The target was the RNA 2',3'-cyclic phosphodiesterase from Micrococcales, possibly one domain of it.

Target sequence: MRLFAAIRPPAPVLAHLGAATTALRLGAGAPLRWVPVEQQHVTVAFFGELPDGAASDLQDPLARLVAGFAPLELRLRGAGEFAGRSLWVGVADGGTADGGAGGGGAATGAHARADDLARLLALMAAADDLPDAQVRERRRAHLSVARHSRRAADVDLGGLARVLSVYSGPAWVADSVELVSSRLGAGPGGGPLHEVIDTYPLRGYDA

Starting antibody Fv, with heavy (HC) and light (LC) variable domains each numbered sequentially: VH: EVQLVESGGGLVKPGGSLKLSCAASGFTQSDYHQSWVRQTPEKRLELVAHISGLGGRTYYPDTVKGRFTISRDNAKNTLYLQMSSLKSEDTAMYYCTRGKWLYYYFDYWGQGTTLTVSS VL: DIVMTQSHKFMSTSVGDRVSITCKASQDVGKYVAWYQQRPGQSPKLLIYSASNRFTGVPDRFTGSGSGTDFTFTISSVQAEDLAVYYCQQYNSKPFTFGGGTKLEIK

Computed backbone of the complex, before any changes:
Amino acid sequence: MRLFAAIRPPAPVLAHLGAATTALRLGAGAPLRWVPVEQQHVTVAFFGELPDGAASDLQDPLARLVAGFAPLELRLRGAGEFAGRSLWVGVADGGTADGGAGGGGAATGAHARADDLARLLALMAAADDLPDAQVRERRRAHLSVARHSRRAADVDLGGLARVLSVYSGPAWVADSVELVSSRLGAGPGGGPLHEVIDTYPLRGYDA
Amino acid sequence: EVQLVESGGGLVKPGGSLKLSCAASGFTQSDYHQSWVRQTPEKRLELVAHISGLGGRTYYPDTVKGRFTISRDNAKNTLYLQMSSLKSEDTAMYYCTRGKWLYYYFDYWGQGTTLTVSS
Amino acid sequence: DIVMTQSHKFMSTSVGDRVSITCKASQDVGKYVAWYQQRPGQSPKLLIYSASNRFTGVPDRFTGSGSGTDFTFTISSVQAEDLAVYYCQQYNSKPFTFGGGTKLEIK
């Protein structure tokens, strides 16, 4: 089975993103393979192909690792593409000061930790240090929204990423990490089938 | 260099108990799973106990579950197999093994230690 | 339990010949099969993992192939020191199980 650990944004956050991508899905991006909402996630670690028995042996190390981090206030913000292969939206601090608030920022300025994106990147780096985890060349927190396909050969992914570059979604609190299995070709439309194997709370045992 | 050296085998009467040891060197134990694999007189290979790398989760097949206990002392680099309620069918060569965490092939094997259960 | 079946308990060959040993799993194990060599009086030694990957220091004459339920281990040019019993093992699902072994005899 293919295994990865991920944070799943809640339905209101994903619906907000879905509304922002509607024109692209119906227009210039229609040939792309758009990621179903139930499969949209922020990858924390990728383990790749492992024996089916490996999932149970990952549980205790993952739970211990994840429990060392406090809940994270995050938002989806900005966009990019990976070398003509996929279109993605970025992740930012949920508590980034609304710089446009002009010095008011009353209720918003106190609700989030300033470095929660940095803490997410630290969680991703710690997860990459697990034995047999696949180390990523780039630790960019992102959520993939569409993938290239043969029918999308003429789609300008860079242009679509520029349209989405101004996207800024609502904040949410990530309070858990999921272990997910992926079976290629077993899902809707011949895509991957994702199944949540286990869920690990972010408890904040780090002092 | 990786080395695995078993000890503690011998002759035991049915219903008896015995503890096997495996001295490990040349690797960090928590990065690897370790197991006891036995070879019967008929030359069949059979996993009898497994301990995961990081996390230390254990596994036993039904044939030995409740009678055998695998444990590991990482400070001493030693793997143990505590066996109780021994039966004549437990007669075998017992190998200490290791493998890459999350992959359950056995890349190194000790020389083995013999257990004979006989009246 | 996944049963690993090696249909031949014995195979005779000559130095320089190509020999293939088969192993069948009772259910799909993906690529998660290993092959071991046990020479007389020695402990088993890993040769192949993930169906086709040679372990460190294993000579090029040893190869493996297959996926799912059907697996093959091949020695491209048999040497005298290849007199041994060869075991397959699945490591996809617990309990991890071994084939019954195939003894290679040199004529």
């Amino acid at each position: 089975m293919r295994l990865f650990a991920a944070i799943r944004p809640p339905a209101p956050v994903l619906a907000h993103l879905g509304a922002a991508t509607t024109a692209l899905r119906l227009g210039a991006g229609a040939p792309l393979r758009w990621v179903p909402v139930e499969q949209q996630h922020v990858t924390v670690a990728f383990f790749g192909e492992l024996p089916d028995g490996a999932a149970s042996d990952l549980q205790d190390p993952l739970a211990r690792l994840v429990a060392g981090f406090a809940p994270l206030e995050l938002r989806l913000r900005g966009a990019g593409e990976f070398a003509g292969r996929s279109l993605w939206v970025g992740v930012a601090d949920g508590g980034t000061a609304d710089g446009g608030a002009g010095g008011g920022g009353a209720a918003t300025g106190a609700h989030a930790r300033a470095d929660d994106l940095a803490r997410l990147l630290a969680l991703m780096a710690a997860a990459d240090d697990l034995p047999d985890a696949q180390v990523r060349e780039r630790r960019r927190a992102h959520l993939s929204v569409a993938r290239h396909s043969r029918r999308a050969a003429d789609v300008d992914l860079g242009g679509l990423a520029r349209v989405l570059s101004v996207y800024s979604g609502p904040a949410w609190v990530a309070d858990s990490v999921e272990l997910v299995s992926s079976r290629l070709g077993a899902g809707p439309g011949g895509g991957p089938l994702h199944e949540v194997i286990d869920t690990y709370p972010l408890r904040g045992y780090d002092a | 260099e990786v080395q695995l050296v078993e000890s503690g085998g011998g002759l035991v009467k049915p219903g008896g108990s015995l503890k096997l040891s495996c001295a490990a060197s040349g690797f960090t134990q928590s990065d690897y799973h370790q197991s006891w694999v036995r070879q019967t007189p008929e030359k069949r290979l059979e996993l009898v106990a497994h301990i995961s790398g990081l996390g230390g989760r254990t596994y036993y097949p039904d044939t030995v579950k409740g009678r055998f206990t695998i444990s590991r002392d990482n400070a001493k680099n030693t793997l143990y197999l505590q066996m109780s309620s021994l039966k004549s069918e437990d007669t075998a060569m017992y190998y200490c093994t290791r493998g890459k965490w999350l992959y359950y092939y056995f890349d190194y094997w000790g020389q083995g230690t013999t257990l004979t259960v006989s009246s | 339990d996944i049963v690993m079946t090696q249909s031949h308990k014995f195979m005779s060959t000559s130095v320089g010949d190509r020999v293939s040993i088969t192993c069948k799993a009772s259910q799909d194990v993906g690529k998660y099969v290993a092959w071991y060599q046990q020479r007389p009086g020695q402990s088993p030694k890993l040769l192949i993992y993930s169906a086709s990957n040679r372990f460190t220091g294993v000579p090029d004459r040893f190869t493996g192939s297959g996926s799912g339920t059907d697996f093959t281990f091949t020695i491209s040019s048999v040497q005298a020191e290849d007199l041994a019993v060869y075991y397959c093992q699945q490591y996809n699902s617990k309990p991890f199980t071994f084939g019954g072994g195939t003894k290679l005899e040199i004529k």

Every structure and every ranking below was computed by a structure prediction model; no assay measured any binding.

## Step 1: HC Leu102Ile

Leu102, in CDR-H3, packed against the target's Leu50, Ala54, Asp57, Leu58 and Asp132. The mutation swapped it for its isomer, isoleucine.

Predicted affinity was far lower, and the starting design stayed the incumbent. The model could not place Ile102 with confidence. The two side chains are equally greasy and differ only in shape, so the site probably depends on leucine's particular branching.

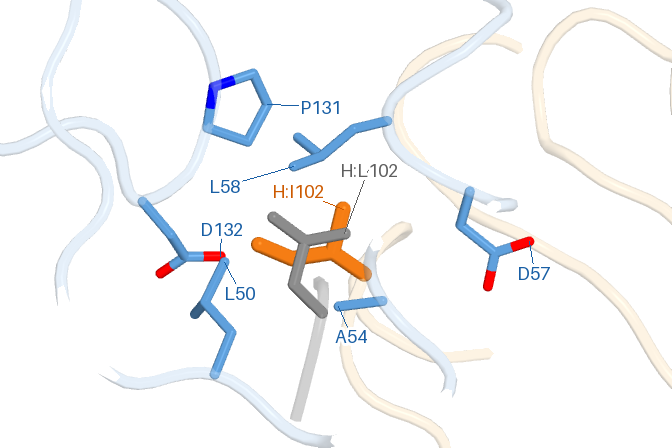
HC Leu102Ile beside target Leu50, Ala54, Asp57, Leu58, Pro131 and Asp132, with the old side chain gray, the new one orange and the target blue. Throughout, dashed lines are the polar contacts of just the one model drawn; only those that persist from model to model count as bonds in the text.

## Step 2: HC Lys100Ile

Lys100, also in CDR-H3, packed against target Asp132 and formed a salt bridge with it. The mutation replaced this positive side chain with a hydrophobic one.

The variant ranked worse, and the incumbent was kept. Ile100 held no steady contact with the target, and HC Arg57 lost its salt bridge with target Asp60. An uncharged side chain cannot pair with an aspartate, which is the likely reason.

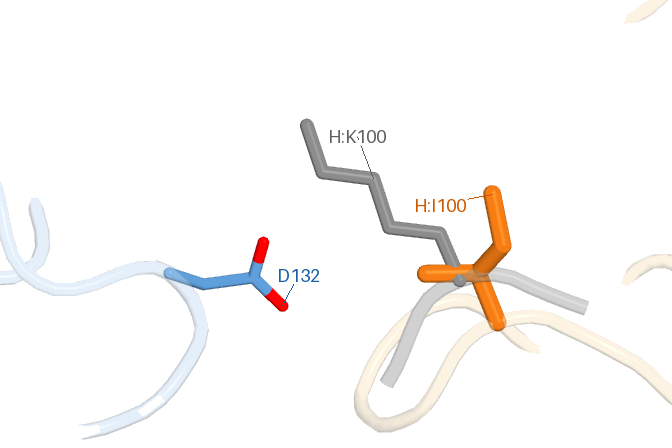
HC Lys100Ile beside target Asp132.

## Step 3: LC Lys94Asp

Lys94, in CDR-L3, made a salt bridge with target Asp57. The mutation reversed its charge.

Predicted affinity was lower, so Lys94 remained. Asp94 found no steady partner on the target. HC Arg57 now paired with Asp57, giving up its salt bridge with Asp60 and its hydrogen bond to the backbone of Ser56. Repulsion between two negative side chains probably explains the drop.

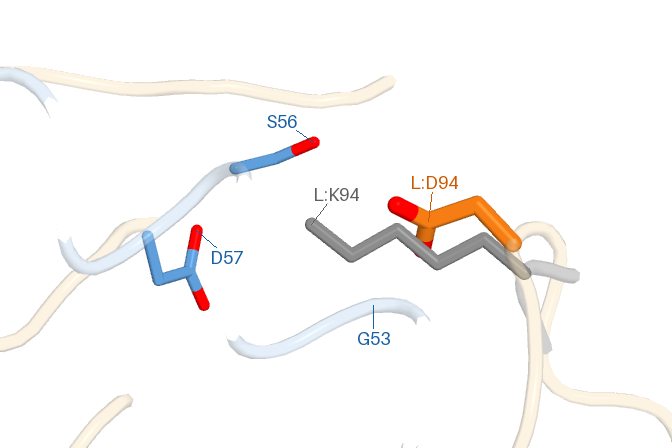
LC Lys94Asp beside target Gly53, Ser56 and Asp57.

## Step 4: HC Leu102Arg

This step returned to Leu102 and its packing against Leu50, Ala54, Asp57, Leu58 and Asp132. The mutation put a long, charged side chain there.

The variant ranked far worse, leaving the incumbent in place. Arg102 had no reliable modelled position. A charged group is costly to bury among hydrophobic neighbors such as Leu50 and Leu58, which likely counted against it.

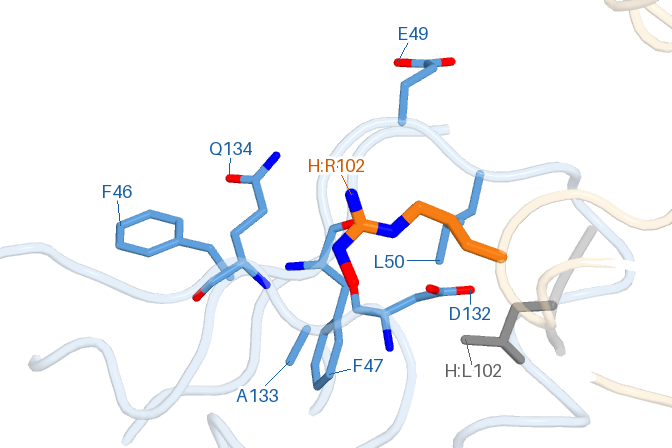
HC Leu102Arg beside target Phe46, Phe47, Glu49, Leu50, Asp132, Ala133 and Gln134.

## Step 5: HC Tyr103Gln

Tyr103, next along CDR-H3, packed against target Leu50, Pro51 and Asp132, and its side chain hydrogen-bonded to the backbone of Glu49. The mutation exchanged the aromatic ring for a smaller polar amide.

This variant ranked better and became the incumbent, carrying Gln103 forward. Yet Gln103 made only slight contact with Glu49, Leu50 and Pro51. The modelled contacts do not explain the gain; they show only that Tyr103's interactions were dispensable.

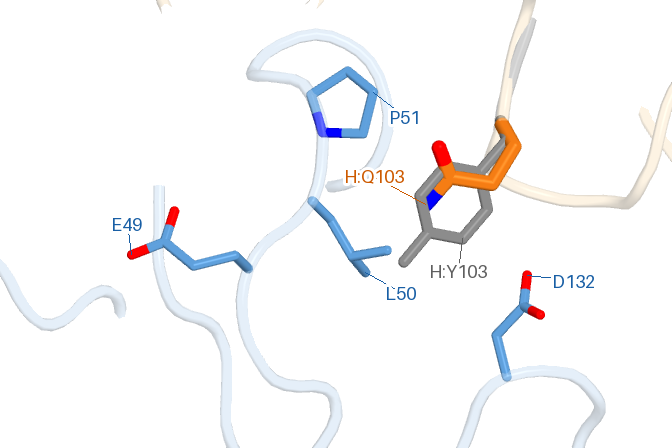
HC Tyr103Gln beside target Glu49, Leu50, Pro51 and Asp132.

## Step 6: LC Tyr32Phe

In the new incumbent, Tyr32 of CDR-L1 packed against target Leu50 and Pro51, and its side chain hydrogen-bonded to the backbone of Leu50. The mutation removed only the hydroxyl.

Predicted affinity was essentially unchanged, and the incumbent stayed as it was, with Tyr32. Phe32 packed against Glu49, Leu50 and Pro51. The ring seems to have mattered more here than the hydroxyl.

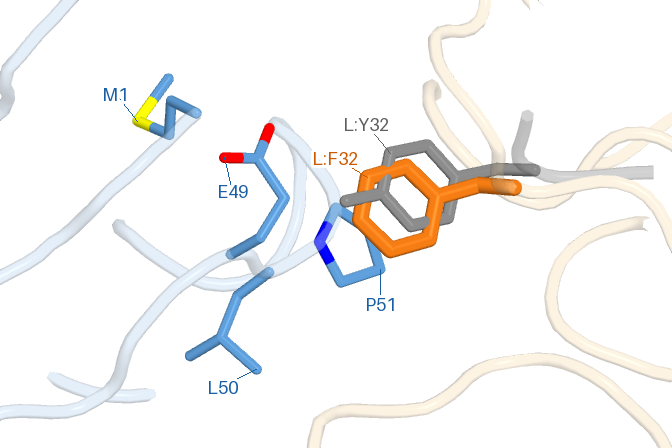
LC Tyr32Phe beside target Met1, Glu49, Leu50 and Pro51.

## Step 7: HC Trp101Phe

Trp101, in CDR-H3, packed against target Leu58, Pro61 and Pro131. The mutation kept an aromatic side chain but made it smaller.

The variant ranked worse and was not adopted. Phe101 packed against Asp57 and Pro131, no longer reaching Leu58 or Pro61, and HC Leu54 lost its packing on Pro61. The smaller ring probably covered less of this hydrophobic patch.

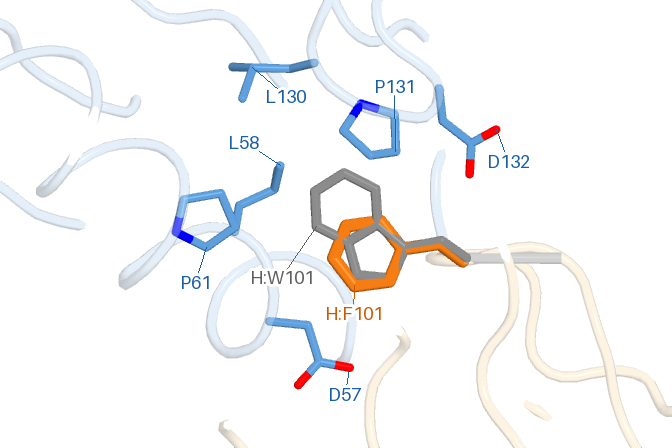
HC Trp101Phe beside target Asp57, Leu58, Pro61, Leu130, Pro131 and Asp132.

## Step 8: HC Asp31Arg, Lys100Arg and Trp101Phe, with LC Tyr32Phe

Four mutations came together. Asp31, in CDR-H1, had only grazed target Pro131. Lys100 held its salt bridge with Asp132, Trp101 packed against Leu58, Pro61 and Pro131, and LC Tyr32 covered Leu50 and Pro51.

The combination ranked better, and all four mutations entered the incumbent. Arg31 packed against Pro131, and its side chain hydrogen-bonded to the backbone of Asp129. Arg100 kept the salt bridge and packed against Asp132, while Phe101 touched Leu58 and Pro131. Since Trp101Phe alone had ranked worse and Tyr32Phe alone had changed little, the gain may have come from the new arginines near acidic residues, though neither was tested singly.

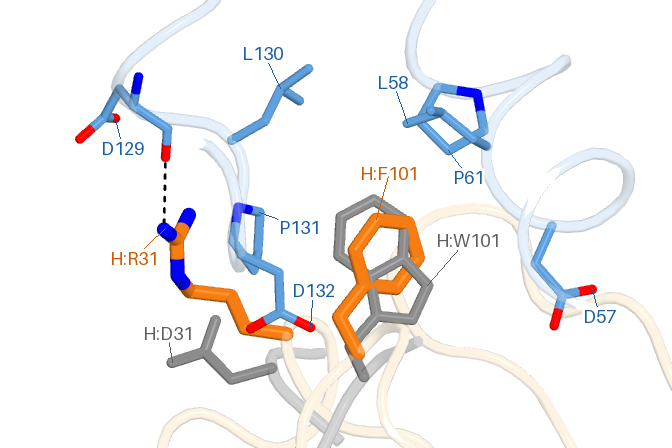
HC Trp101Phe and Asp31Arg beside target Asp57, Leu58, Pro61, Asp129, Leu130, Pro131 and Asp132.

## Step 9: HC Arg31Pro and Tyr104Arg, with LC Asn92Ser and Lys94Trp

Arg31 held Asp129 and Pro131. Tyr104, in CDR-H3, packed against target Pro51, Gly53, Ala54 and Asp57 and hydrogen-bonded to Asp57. In CDR-L3, Asn92 paired backbone to backbone with Asp52 and Gly53 and also bonded to Asp52 through its side chain, while Lys94 kept its salt bridge with Asp57.

Predicted affinity fell far below the incumbent's, and none of the four was kept. Pro31 still packed against Pro131, and Arg104 formed a salt bridge with Asp57. Ser92, however, only brushed Pro51, and Trp94 had no steady contact. Losing Asn92's polar bonds may have contributed, but the step cannot separate the four.

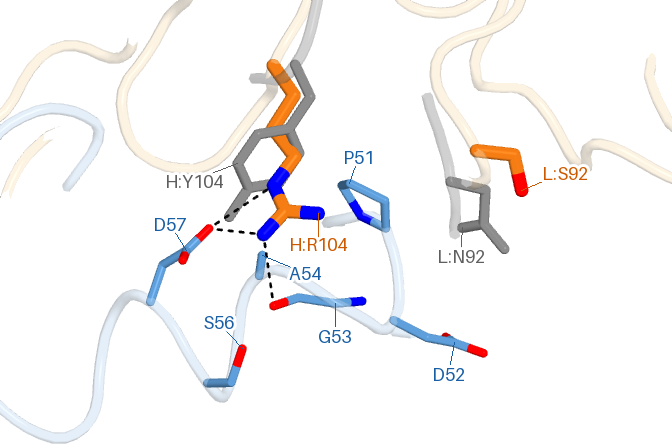
HC Tyr104Arg and LC Asn92Ser beside target Pro51, Asp52, Gly53, Ala54, Ser56 and Asp57.

## Step 10: HC Arg100Thr and Phe101Lys, with LC Asn92Tyr

Arg100 was paired with target Asp132, Phe101 packed against Leu58 and Pro131, and LC Asn92 bonded to Asp52 and Gly53.

The trio ranked far worse, and the incumbent was retained. Thr100 made no steady contact. Lys101 packed against Asp132 instead of the hydrophobic residues, and Tyr92 kept its bonds to Asp52 but not the one to Gly53. Arg31 also lost its contacts. Loss of the charge at position 100 is one plausible cause among three mutations.

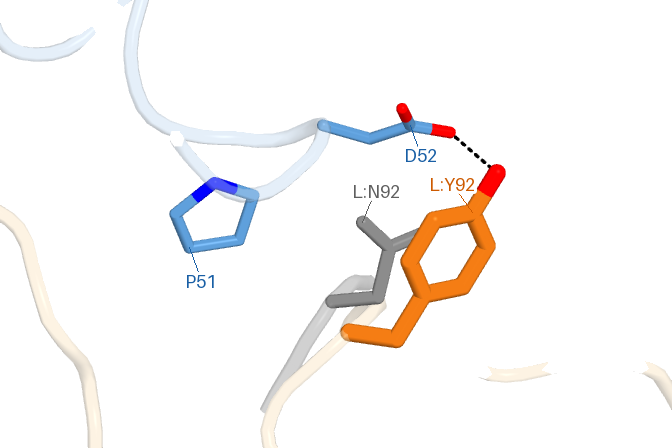
LC Asn92Tyr beside target Pro51 and Asp52.

## Step 11: HC Leu54Tyr, Arg100Thr and Tyr104Ile, with LC Phe32Gln

Leu54, in CDR-H2, packed against target Pro61 and Pro131. Arg100 paired with Asp132, Tyr104 packed around Gly53 and bonded to Asp57, and LC Phe32 lay against Glu49, Leu50 and Pro51.

Predicted affinity was far lower, so the incumbent held. None of the four new side chains could be placed reliably, so there are no contacts to interpret. Replacing a charge and two aromatic rings at once plausibly removed too much, but no single mutation can be blamed.

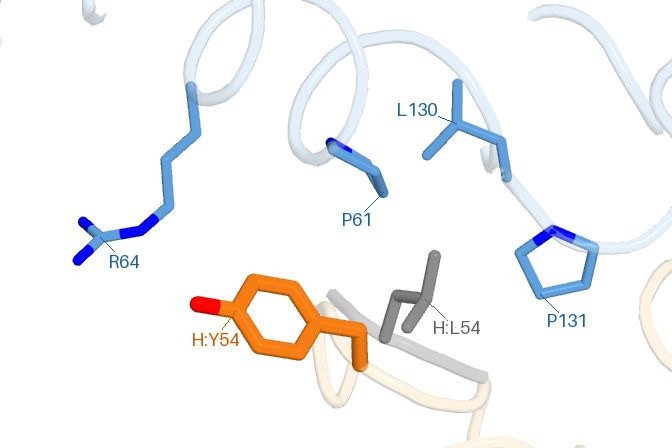
HC Leu54Tyr, laid onto the earlier design's pose, beside target Pro61, Arg64, Leu130 and Pro131.

## Step 12: HC Arg31His, Arg57Tyr and Tyr104Phe

Arg31 reached Asp129 and Pro131. Arg57, in CDR-H2, packed against target Ser56, hydrogen-bonded to its backbone and made a salt bridge with Asp60. Tyr104 packed against Pro51, Gly53, Ala54 and Asp57 and bonded to Asp57.

The triple variant ranked worse, and the incumbent stood. His31 kept only Pro131, Tyr57 packed against Ser56 and Asp57, and Phe104 retained the packing without the hydrogen bond. HC His50 newly bonded to Asp57. Fewer positive charges facing an acidic surface may have hurt, though the mutations were not separated.

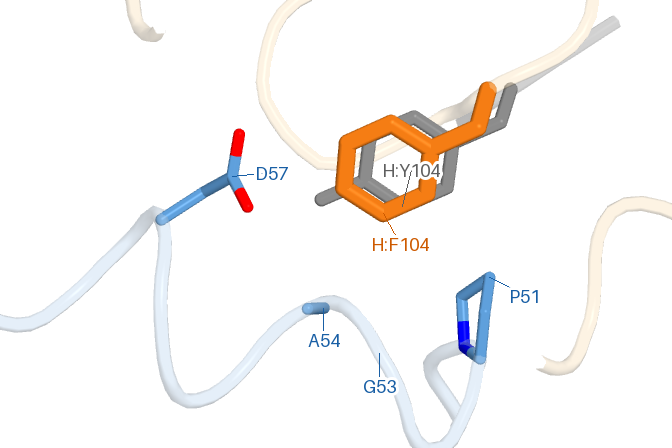
HC Tyr104Phe beside target Pro51, Gly53, Ala54 and Asp57.

## Step 13: HC Arg31Trp and Phe101Met, with LC Tyr91Ile

Arg31 touched Asp129 and Pro131, Phe101 packed against Leu58 and Pro131, and LC Tyr91, in CDR-L3, packed against Pro51.

This set ranked far worse and was dropped. Trp31 packed against Pro131 but lost the bond to Asp129's backbone. Met101 reached Pro61 and Pro131, and Ile91 made little contact. Much of the hydrophobic packing survived, so the contacts do not account for so large a fall.

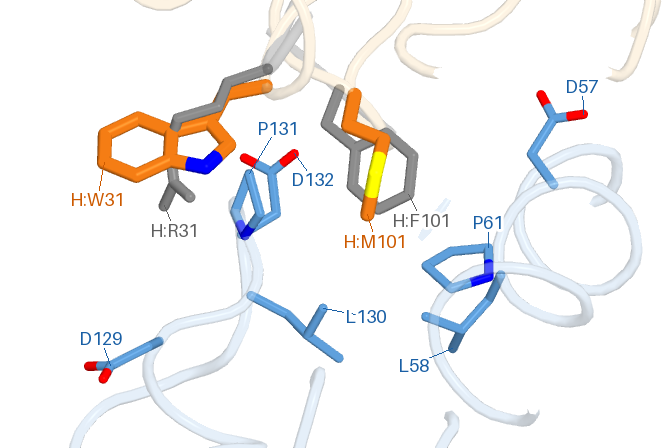
HC Phe101Met and Arg31Trp beside target Asp57, Leu58, Pro61, Asp129, Leu130, Pro131 and Asp132.

## Step 14: LC Tyr91Arg

Tyr91 was now changed alone, its ring having packed against target Pro51. The mutation introduced a long, positive side chain.

Predicted affinity was far lower, and Tyr91 stayed. Arg91 only skimmed Pro51. Proline offers a charged group no partner, so the cost may have come from arginine's bulk and charge.

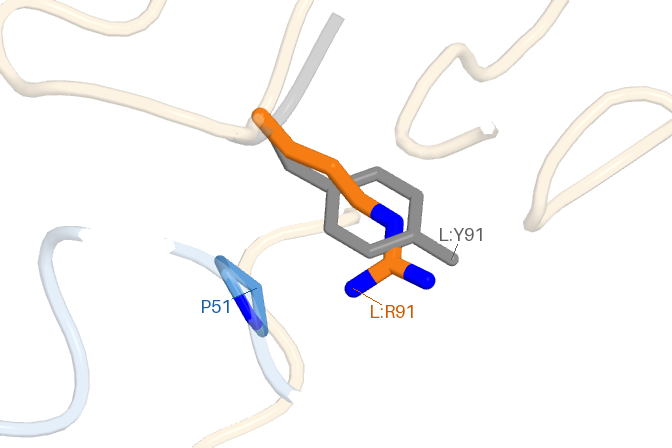
LC Tyr91Arg beside target Pro51.

## Step 15: LC Tyr91Gly

The same tyrosine, packed against Pro51, was this time reduced to glycine, which has no side chain.

The variant ranked about level with the incumbent, which was left unchanged. Gly91 barely met Pro51. Tyr91's packing therefore seems to have added little, and the trouble with arginine probably lay in what it brought.

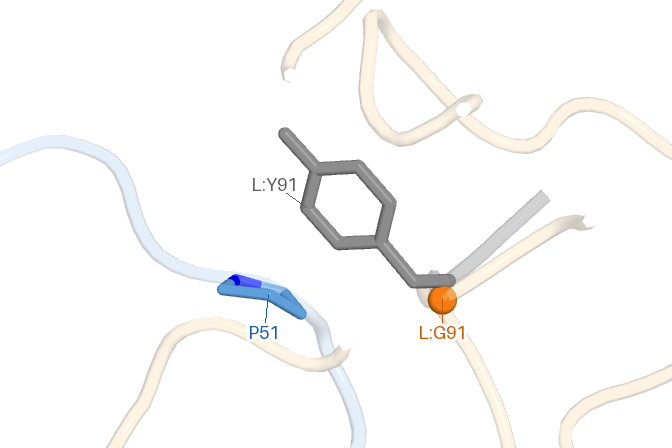
LC Tyr91Gly beside target Pro51.

## Step 16: HC His33Ser, Gly55Met and Arg57Lys

His33, in CDR-H1, had no steady target contact. Gly55, in CDR-H2, just met Pro61. Arg57 packed against Ser56, bonded to its backbone and formed a salt bridge with Asp60.

The variant ranked better, and all three mutations joined the incumbent. Met55 packed against target Asp60, Pro61 and Arg64. Lys57 kept the bond to Ser56's backbone but lost the salt bridge, and Ser33 remained without contact. Methionine's added hydrophobic surface is the likeliest source of the gain, although it was not isolated.

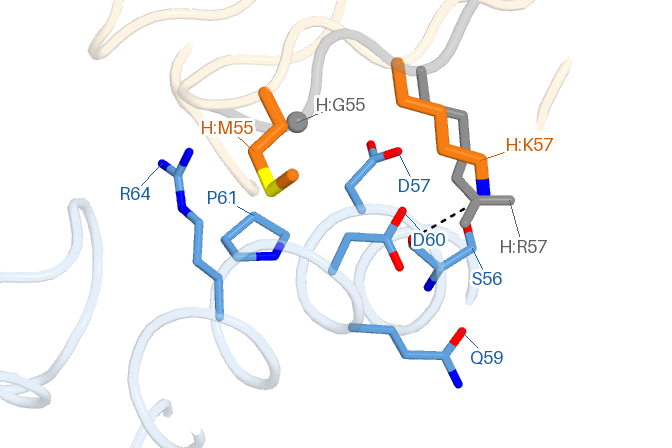
HC Arg57Lys and Gly55Met beside target Ser56, Asp57, Gln59, Asp60, Pro61 and Arg64.

## Step 17: HC Leu54Trp and Arg100Asn, with LC Phe32Leu

Leu54 packed against Pro61 and Pro131, Arg100 paired with Asp132, and LC Phe32 covered Glu49, Leu50 and Pro51.

Predicted affinity was far lower, and the incumbent remained. Trp54 still packed against both prolines, but Met55 lost Pro61. Asn100 scarcely touched Asp132, and Leu32 kept only Pro51. The missing charge at position 100 may have weighed heavily, but the three mutations were never separated.

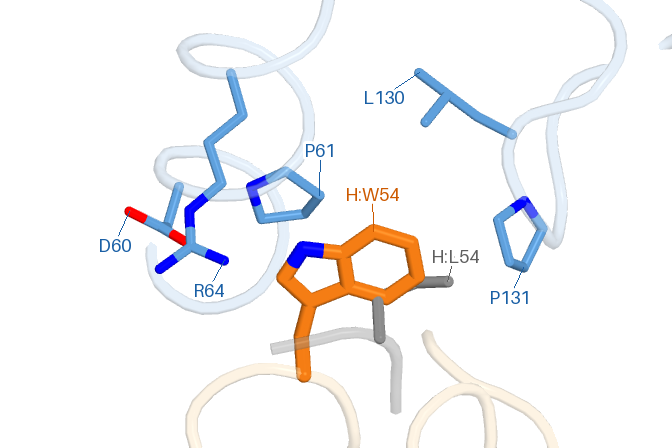
HC Leu54Trp beside target Asp60, Pro61, Arg64, Leu130 and Pro131.

## The final design

The incumbent from step 16 was the overall best, and it ranked far better than the start. It carried HC Asp31Arg, His33Ser, Gly55Met, Arg57Lys, Lys100Arg, Trp101Phe and Tyr103Gln, and LC Tyr32Phe.

Final antibody Fv: VH: EVQLVESGGGLVKPGGSLKLSCAASGFTQSRYSQSWVRQTPEKRLELVAHISGLMGKTYYPDTVKGRFTISRDNAKNTLYLQMSSLKSEDTAMYYCTRGRFLQYYFDYWGQGTTLTVSS VL: DIVMTQSHKFMSTSVGDRVSITCKASQDVGKFVAWYQQRPGQSPKLLIYSASNRFTGVPDRFTGSGSGTDFTFTISSVQAEDLAVYYCQQYNSKPFTFGGGTKLEIK

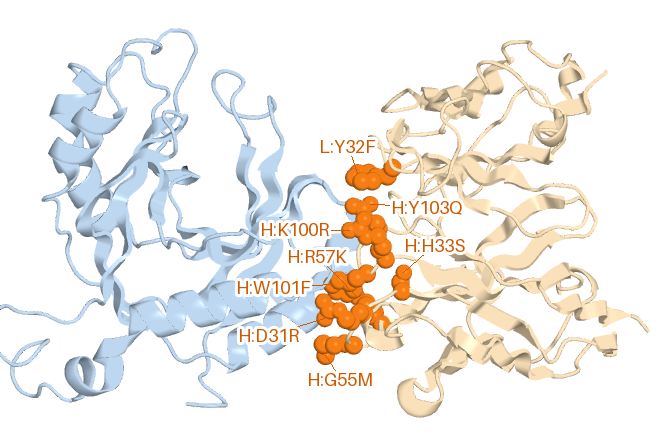
The whole final complex, target pale blue and binder pale orange, with side chains that differ from the start shown as orange spheres.

## What this target wants from a binder

The predictions favor a binder that sets hydrophobic side chains among the target's leucines and prolines and positive ones opposite its aspartates.

HC position 102 is the clearest case: it wants leucine, since both isoleucine and arginine ranked far worse. HC position 100 wants a positive charge facing Asp132. Isoleucine alone ranked worse there, and threonine and asparagine appeared only in variants that fell far. LC position 94 favors lysine opposite Asp57, and aspartate should be avoided.

At LC position 32 an aromatic ring suits Leu50 and Pro51, with or without a hydroxyl. LC position 91 tolerates glycine but not arginine. HC position 103 does better with glutamine than tyrosine, for reasons the contacts leave open.

Other lessons are less certain because mutations came together. Arg31, Met55 and Lys57 in HC all arrived in improved combinations, and Phe101 worked only in company. LC Asn92, with its bonds to Asp52 and Gly53, and HC Tyr104, beside Asp57, are best kept, as every variant that changed them ranked lower, though never through that change alone.